The starting design was a 124-residue nanobody, modelled against a largely helical patch of a YdhG-like domain-containing protein from the Terrabacteria group.

Target sequence: MATSNIDDYIAAQAESLQPVLQKIRQTIRAAAPDATEKISYGMPTFWQGTNLIHFAAFKNHIGIYPGGRAPAVFADRLKNYKTSKGTIQLPFDQPIDYQLISDIVVWRLAQQTTGGYSA

Starting nanobody: QVQLVESGGGLVQAGGSLRLSCAASRRISDLYTMAWFRQAPGKEREFVAKIYLRFPLETYGDSVKGRFTISRDKGKNTVYLQMDSLKPEDTAVYYCAAASGPSYGDNEEDYDYWGQGTQVTVSS

Structure prediction before any mutation:
Amino acid sequence: MATSNIDDYIAAQAESLQPVLQKIRQTIRAAAPDATEKISYGMPTFWQGTNLIHFAAFKNHIGIYPGGRAPAVFADRLKNYKTSKGTIQLPFDQPIDYQLISDIVVWRLAQQTTGGYSA
Amino acid sequence: QVQLVESGGGLVQAGGSLRLSCAASRRISDLYTMAWFRQAPGKEREFVAKIYLRFPLETYGDSVKGRFTISRDKGKNTVYLQMDSLKPEDTAVYYCAAASGPSYGDNEEDYDYWGQGTQVTVSS
């Protein structure tokens, strides 16, 4: 799918998912008000100096891609979610935890401002 | 509304150590960030250290990096500043600050709540 922006990506999803995807987008935008939106890897992406976070809709979950260290940093809050390196799955059979998404974005940005180092 | 109370200040010889505490009147899990600032006589308030309360990240001002450590007690509403290798230039009133939203900068205006301060005096 060659969507060019997040609006077109969301409009292509099932009507029932569009409000959730818009709320995820708004949550990320509020946490990262200087980030720009784009499509990367076929997914909604927020960029601020680097790719900050991606998200996408799948059949039974939302995929969140905040970078490879996030699952370890947030492990206590992710114990009931499926995770892998750089990936968090938020299943539709549970309410979406928008505060978790917000905290992950803030953590990503705070890492940039505190060190600029890629440790 | 959050009240912050600092303690642990005092007089110490250069090269010594002190540990400051900041007790919050409510659970610190309801806050996003807590920080220490300091103000020496005739100077502006200076950022010392910051701790994020929703994930493990701490930052330090350049003048204290490697000598000071900010930490928190997971079971209590308290943040600490361990100050090692103290210098006379560290003499100041130390203030605890807190914010309910994220703070990416090291500025006074990023914080919503402030304590009254505790005096630290480092003699040469």
């Amino acid at each position: 799918m060659a969507t060019s922006n997040i609006d077109d990506y969301i409009a292509a999803q099932a009507e029932s998912l569009q409000p959730v995807l818009q709320k995820i987008r708004q949550t990320i935008r509020a946490a990262a008000p200087d980030a720009t939106e784009k499509i990367s890897y076929g997914m909604p992406t927020f960029w601020q100096g680097t790719n900050l976070i991606h998200f996408a809709a799948f059949k039974n979950h939302i995929g969140i891609y905040p970078g490879g260290r996030a699952p370890a940093v947030f492990a206590d809050r992710l114990k009931n979610y499926k995770t892998s390196k750089g990936t968090i799955q938020l299943p539709f059979d549970q309410p979406i935890d928008y505060q978790l998404i917000s905290d992950i974005v803030v953590w990503r940005l705070a890492q940039q401002t505190t060190g600029g180092y890629s440790a | 509304q959050v009240q912050l109370v600092e303690s642990g200040g005092g007089l110490v010889q250069a090269g010594g150590s002190l540990r400051l505490s900041c007790a919050a009147s409510r659970r610190i899990s309801d806050l996003y960030t807590m920080a220490w600032f300091r103000q020496a006589p005739g100077k502006e308030r200076e950022f010392v250290a910051k701790i994020y309360l929703r994930f493990p990240l701490e930052t330090y001002g350049d003048s204290v990096k490697g000598r000071f450590t900010i930490s928190r007690d997971k079971g209590k509403n308290t943040v600490y500043l361990q100050m090692d290798s103290l210098k006379p230039e560290d003499t100041a009133v130390y203030y605890c600050a807190a914010a309910s939203g994220p703070s990416y900068g090291d500025n006074e205006e990023d914080y919503d709540y402030w304590g009254q301060g505790t005096q630290v005096t480092v003699s040469s």

Residues are numbered sequentially along each chain, not by an antibody scheme. All structures and binding outcomes here were predicted by computation, not measured.

In CDR1, Y32 hydrogen-bonded to target D103 and touched target V106. In CDR2, R54 formed a salt bridge with target D103, and F55 lay against target F74, V106 and W107. Binder Y52 and L57 met target A110, P56 met target V73, and T59 met target T114. In CDR3, P102 and Y104 both contacted target V106, and Y104 also reached target L109 and the backbone of target A31. Each mutant was compared with the baseline, the best design up to that point.

The first mutant carried G105→K, at a CDR3 glycine with no steady target contact. The edit was predicted to favor binding and became the baseline. The lysine found no steady partner either, but the pose shifted and binder F55 gained contact with target D103. Replacing a flexible glycine may have helped indirectly, by restricting the loop.

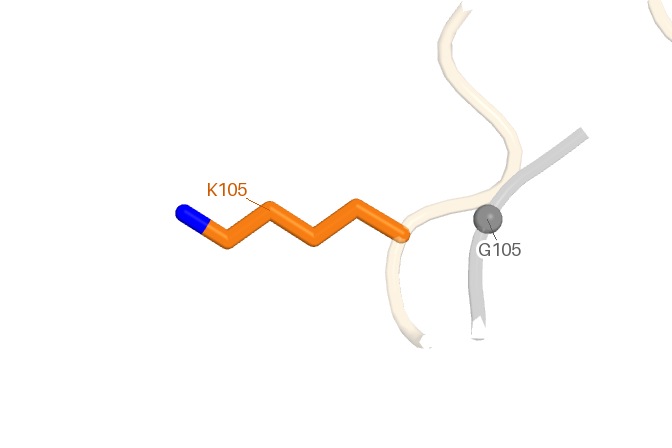
G105→K, with no target residue near enough to draw; close-ups show old side chains in gray, new ones in orange and target residues in blue. Here and below, any dashes link polar atoms that lie close in one sampled model; the discussion ignores those that don't recur across predictions.

P56→I replaced the CDR2 proline that rested on target V73. In the model, this appeared to leave the binder worse at binding. The isoleucine made no steady contact and the pose shifted, suggesting that the proline ring helped shape the loop.

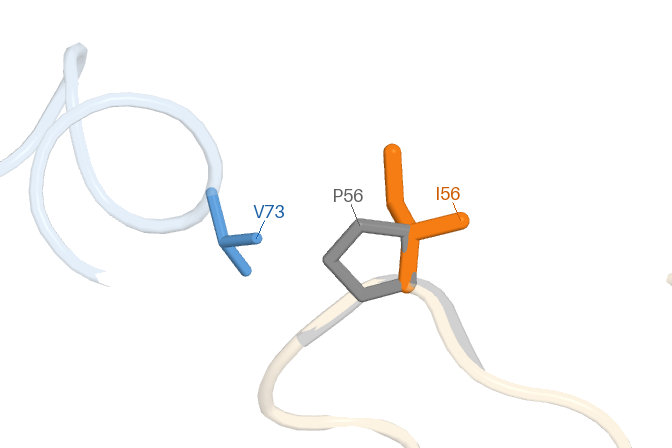
P56→I beside target V73.

D106→L changed a CDR3 aspartate that had no regular partner on the target. It likely tied with the baseline on predicted binding and was not kept. The leucine touched target G116, binder Y104 gained target A110 and a hydrogen bond to target Q48, and binder K105 paired with target D34. However, binder P102 lost target V106, and Y104 lost its bond to target A31. Gains and losses may have cancelled.

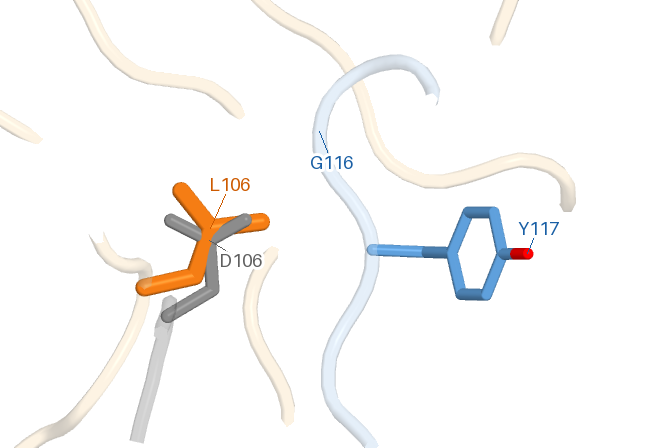
D106→L with target G116 and Y117.

Y32→Q and F55→A together removed two binder rings. Both had touched target D103 and V106, and F55 had also met target F74 and W107. Modelled binding dropped sharply, and no reliable pose emerged. Lost aromatic packing was a plausible cause, though the edits could not be separated.

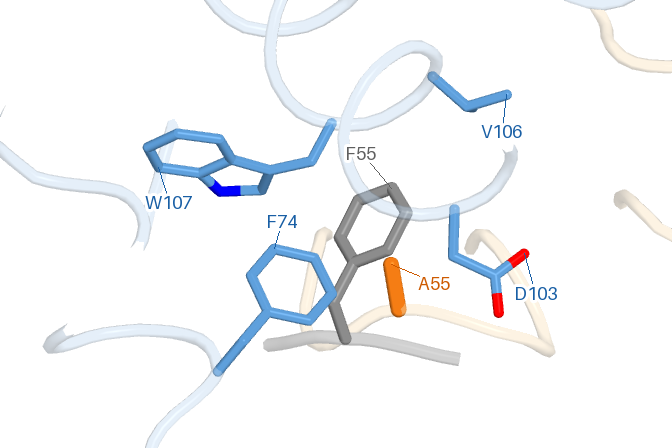
F55→A with target F74, D103, V106 and W107.

F55→I and L57→D altered the same phenylalanine and the CDR2 leucine that contacted target A110. The predicted interface was far worse than the baseline's. The nanobody adopted a different pose, with I55 against target G42 and D57 lacking a steady partner. Either the loss of the ring or a charge at a nonpolar contact could have disrupted the original fit.

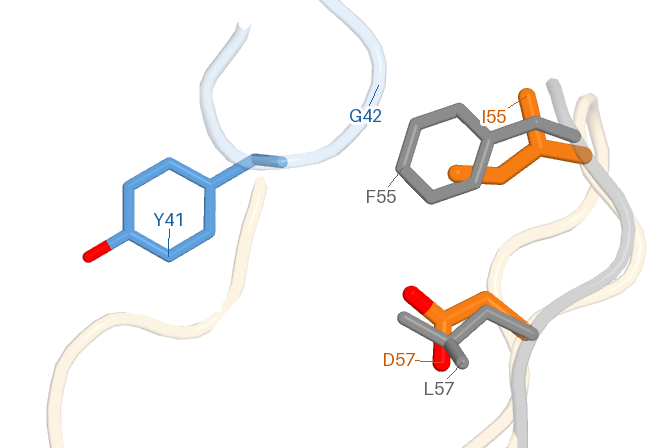
F55→I and L57→D near target Y41 and G42, with the earlier binder laid onto the mutant's pose.

F55→L, made alone, put an aliphatic side chain against target F74, D103, V106 and W107. It was predicted to disfavor binding strongly. Leucine retained all those partners, and only the contact between binder P56 and target V73 disappeared. The contacts hardly explained so large a drop, but a flat ring may fill this site better than a branched chain.

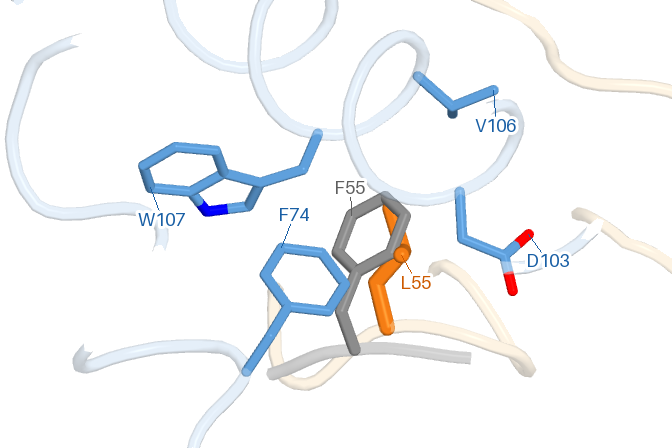
F55→L among target F74, D103, V106 and W107.

T59→S trimmed a CDR2 threonine that, in the baseline, no longer held its contact with target T114. The modelled binder appeared no better or worse at binding, and the baseline stood. Serine also made no steady contact, so the missing methyl group probably mattered little.

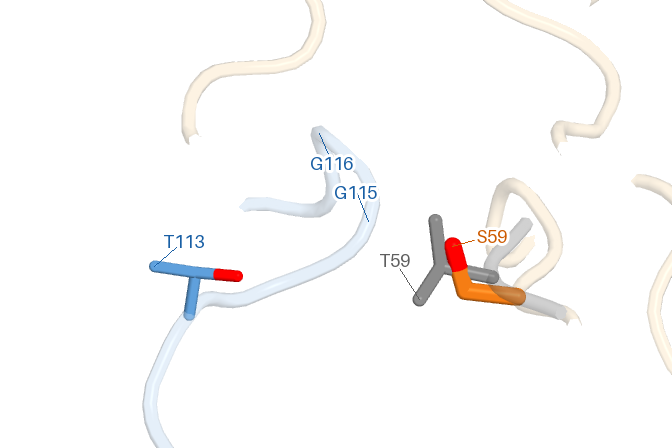
T59→S near target T113, G115 and G116.

Y32→N shortened the CDR1 residue that hydrogen-bonded to target D103 and leaned on target V106. This mutant likely lost to the baseline on predicted binding. Asparagine kept neither contact, the pose shifted, and binder P56 left target V73. The small amide presumably lacked both the reach and the packing surface of tyrosine.

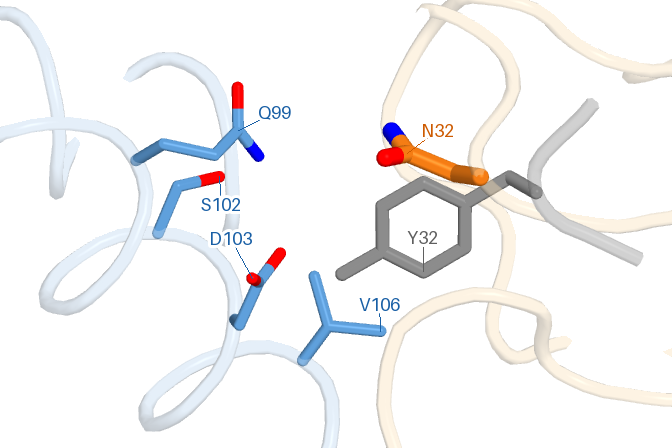
Y32→N with target Q99, S102, D103 and V106.

F55→P put proline in place of the ring lying against target F74, D103, V106 and W107. Binding fell steeply in the model, which could not place the nanobody with confidence. Proline offers much less surface and may also have distorted CDR2.

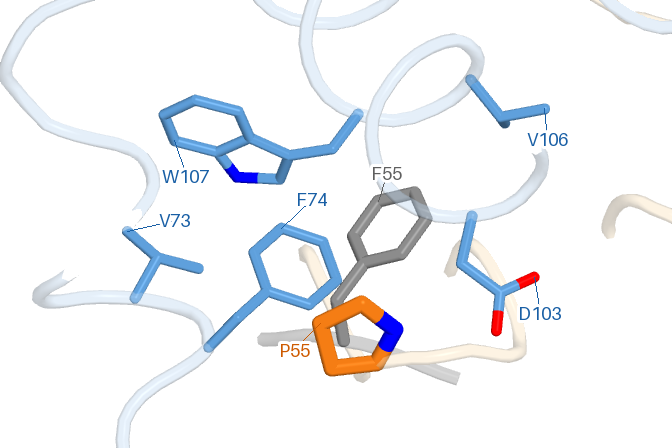
F55→P with target V73, F74, D103, V106 and W107.

F55→T offered those same target partners a small, polar side chain. The computed interface was much poorer than the baseline's. The nanobody settled in another pose, with T55 touching target G42. Threonine probably could not anchor the loop on the mostly hydrophobic patch.

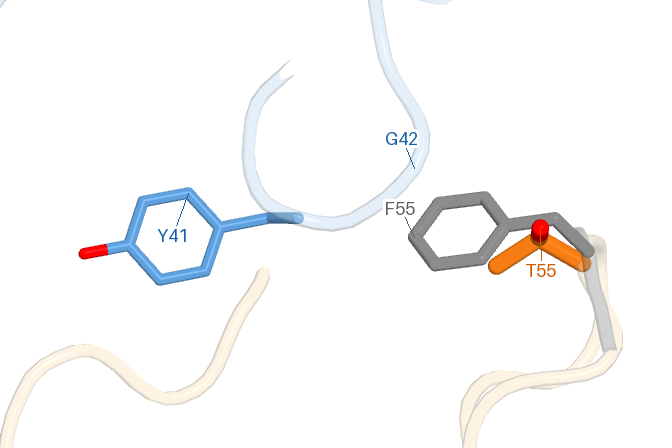
F55→T near target Y41 and G42, with the earlier binder laid onto the mutant's pose.

Y52→Q and N107→Y changed a CDR2 tyrosine, which in the baseline contacted target V106 and A110, and a CDR3 asparagine with no steady contact. The pair was predicted to disfavor binding heavily and gave no dependable pose. Lost packing at position 52 or added bulk in CDR3 could have been responsible.

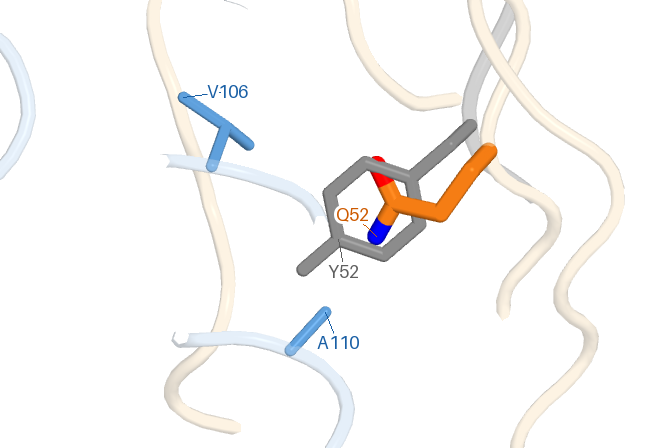
Y52→Q beside target V106 and A110.

F55→W enlarged the aromatic group that met target F74, D103, V106 and W107. In the model, the binder appeared far worse at binding, and its placement was uncertain. Aromatic character alone was evidently insufficient. With the smaller replacements, this suggested a site closely matched to phenylalanine in size and shape.

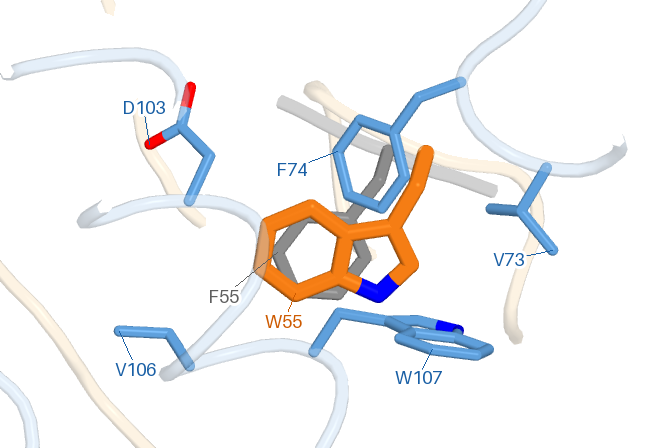
F55→W with target V73, F74, D103, V106 and W107.

P102→M and N107→T were both in CDR3, where the proline touched target V106 and the asparagine had no regular partner. The mutant likely lost on predicted binding by a wide margin. Methionine kept target V106 and added target A31, threonine made no steady contact, and binder F55 lost target D103. These modest changes did not account for the drop, and neither edit was tested alone.

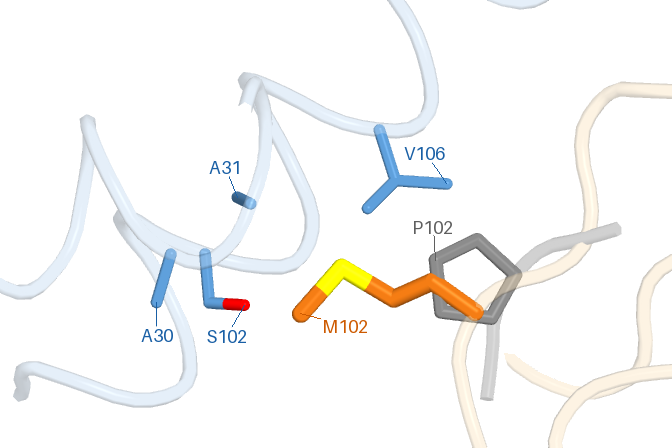
P102→M with target A30, A31, S102 and V106.

Y52→V, as a single edit, shrank the CDR2 side chain resting on target V106 and A110. Modelled binding dropped markedly. Valine held neither contact and the pose shifted, probably because it was too short to reach the helix.

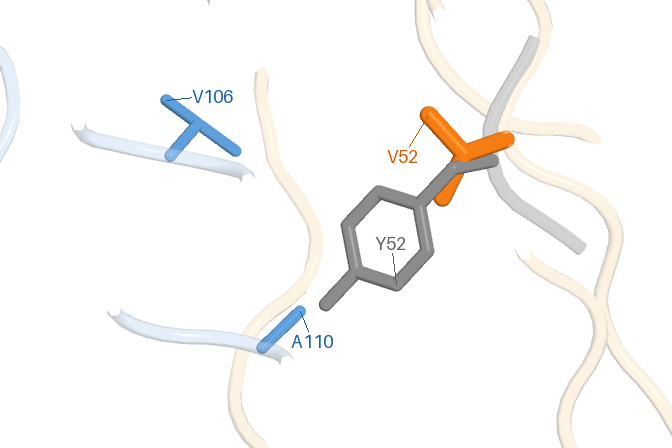
Y52→V beside target V106 and A110.

Y52→P and R54→Q replaced that tyrosine and a nearby CDR2 arginine. The arginine had formed a salt bridge with target D103, touched target Q99 and sat close to the like charge of target R77. The predicted interface was far inferior to the baseline's, with no trustworthy pose. The mutant gave up both a ring and a charge pair, so the cost of losing the arginine alone remained unknown.

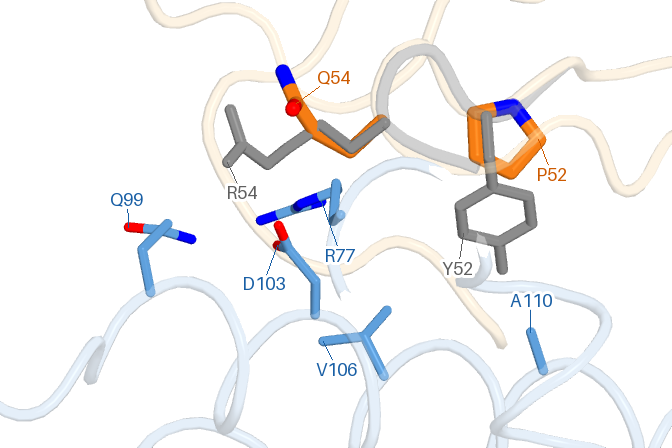
Y52→P and R54→Q with target R77, Q99, D103, V106 and A110, the mutant laid onto the earlier design's pose.

F55→Q and T59→S combined an amide at the binder position facing target F74, D103, V106 and W107 with serine at a position lacking steady contact. The combination was predicted to disfavor binding severely, and no convincing pose was found. Because T59→S alone had been about neutral, the polar replacement of F55 was the likelier cause.

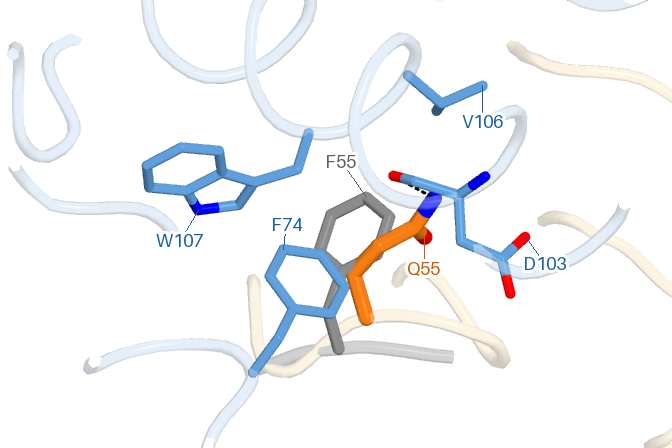
F55→Q with target F74, D103, V106 and W107.

L57→V shortened the CDR2 leucine that lay on target A110. The modelled binder appeared worse at binding. Valine only grazed target W107, Q111 and T114, and binder F55 lost target D103. Leucine's extra length seemed to be needed for snug packing.

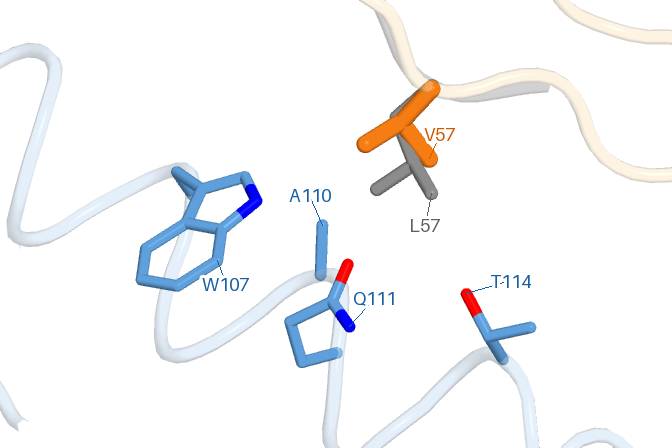
L57→V with target W107, A110, Q111 and T114.

L53→F in CDR2 and D106→R in CDR3 changed two residues without steady target contacts. The mutant likely won on predicted binding, and both edits were kept. F53 made no steady contact, while R106 lay against target T114. The pose shifted: binder Y104 gained target Q48 and A110 but lost target A31, binder K105 formed a salt bridge with target D34, and binder P102 left target V106. D106→L had produced the same exchanges without a gain, so they alone did not explain the result, and neither edit could be credited separately.

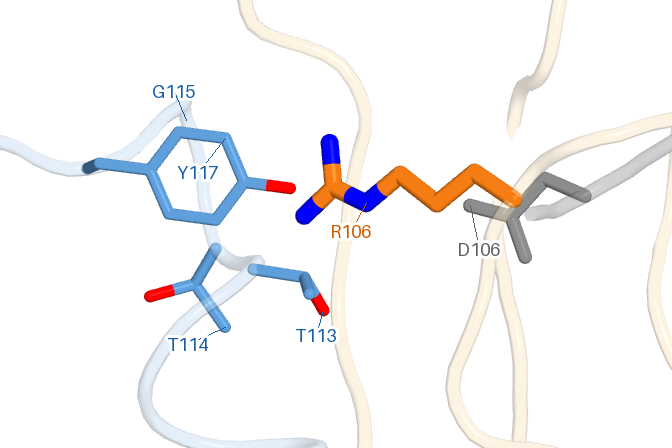
D106→R with target T113, T114, G115 and Y117.

This mutant, carrying L53→F, G105→K and D106→R, was the best design overall. It had a confidently modelled interface and was predicted to bind far better than the starting nanobody.

Final nanobody: QVQLVESGGGLVQAGGSLRLSCAASRRISDLYTMAWFRQAPGKEREFVAKIYFRFPLETYGDSVKGRFTISRDKGKNTVYLQMDSLKPEDTAVYYCAAASGPSYKRNEEDYDYWGQGTQVTVSS

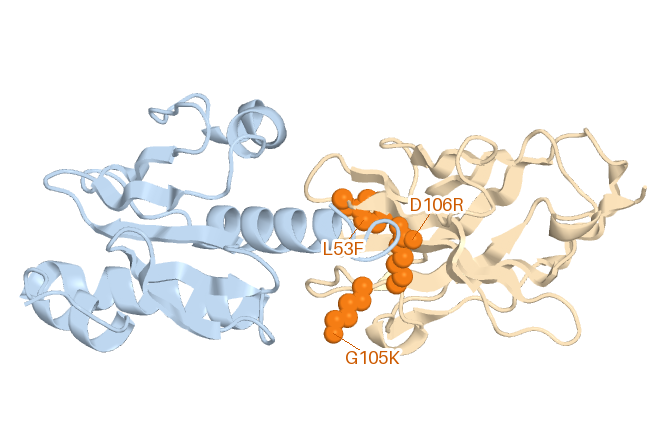
The final complex, with the target in pale blue, the binder in pale orange and side chains that differ from the start as orange spheres.

For this target, the predictions favored a binder that packed closely against the helical surface around target F74, V106, W107 and A110. Binder position 55 called for phenylalanine, since every mutant that replaced it fared far worse. Tyrosine was preferred at 52 for its reach, and at 32 for combining packing with a hydrogen bond to target D103. Proline at 56 and leucine at 57 completed the nonpolar contacts. Binder R54 supplied a salt bridge to target D103 and, in the final model, a backbone hydrogen bond with target R77, although it was never edited alone.

Both predicted gains came from mutants edited at positions that had lacked steady contact, and both added positive charge to CDR3. The favored loop placed binder Y104 against target Q48, L109, A110 and T113, K105 by target D34, and R106 on target T114. The predictions argued against shrinking the contacting side chains of CDR1 and CDR2, making the nonpolar ones polar, or enlarging F55.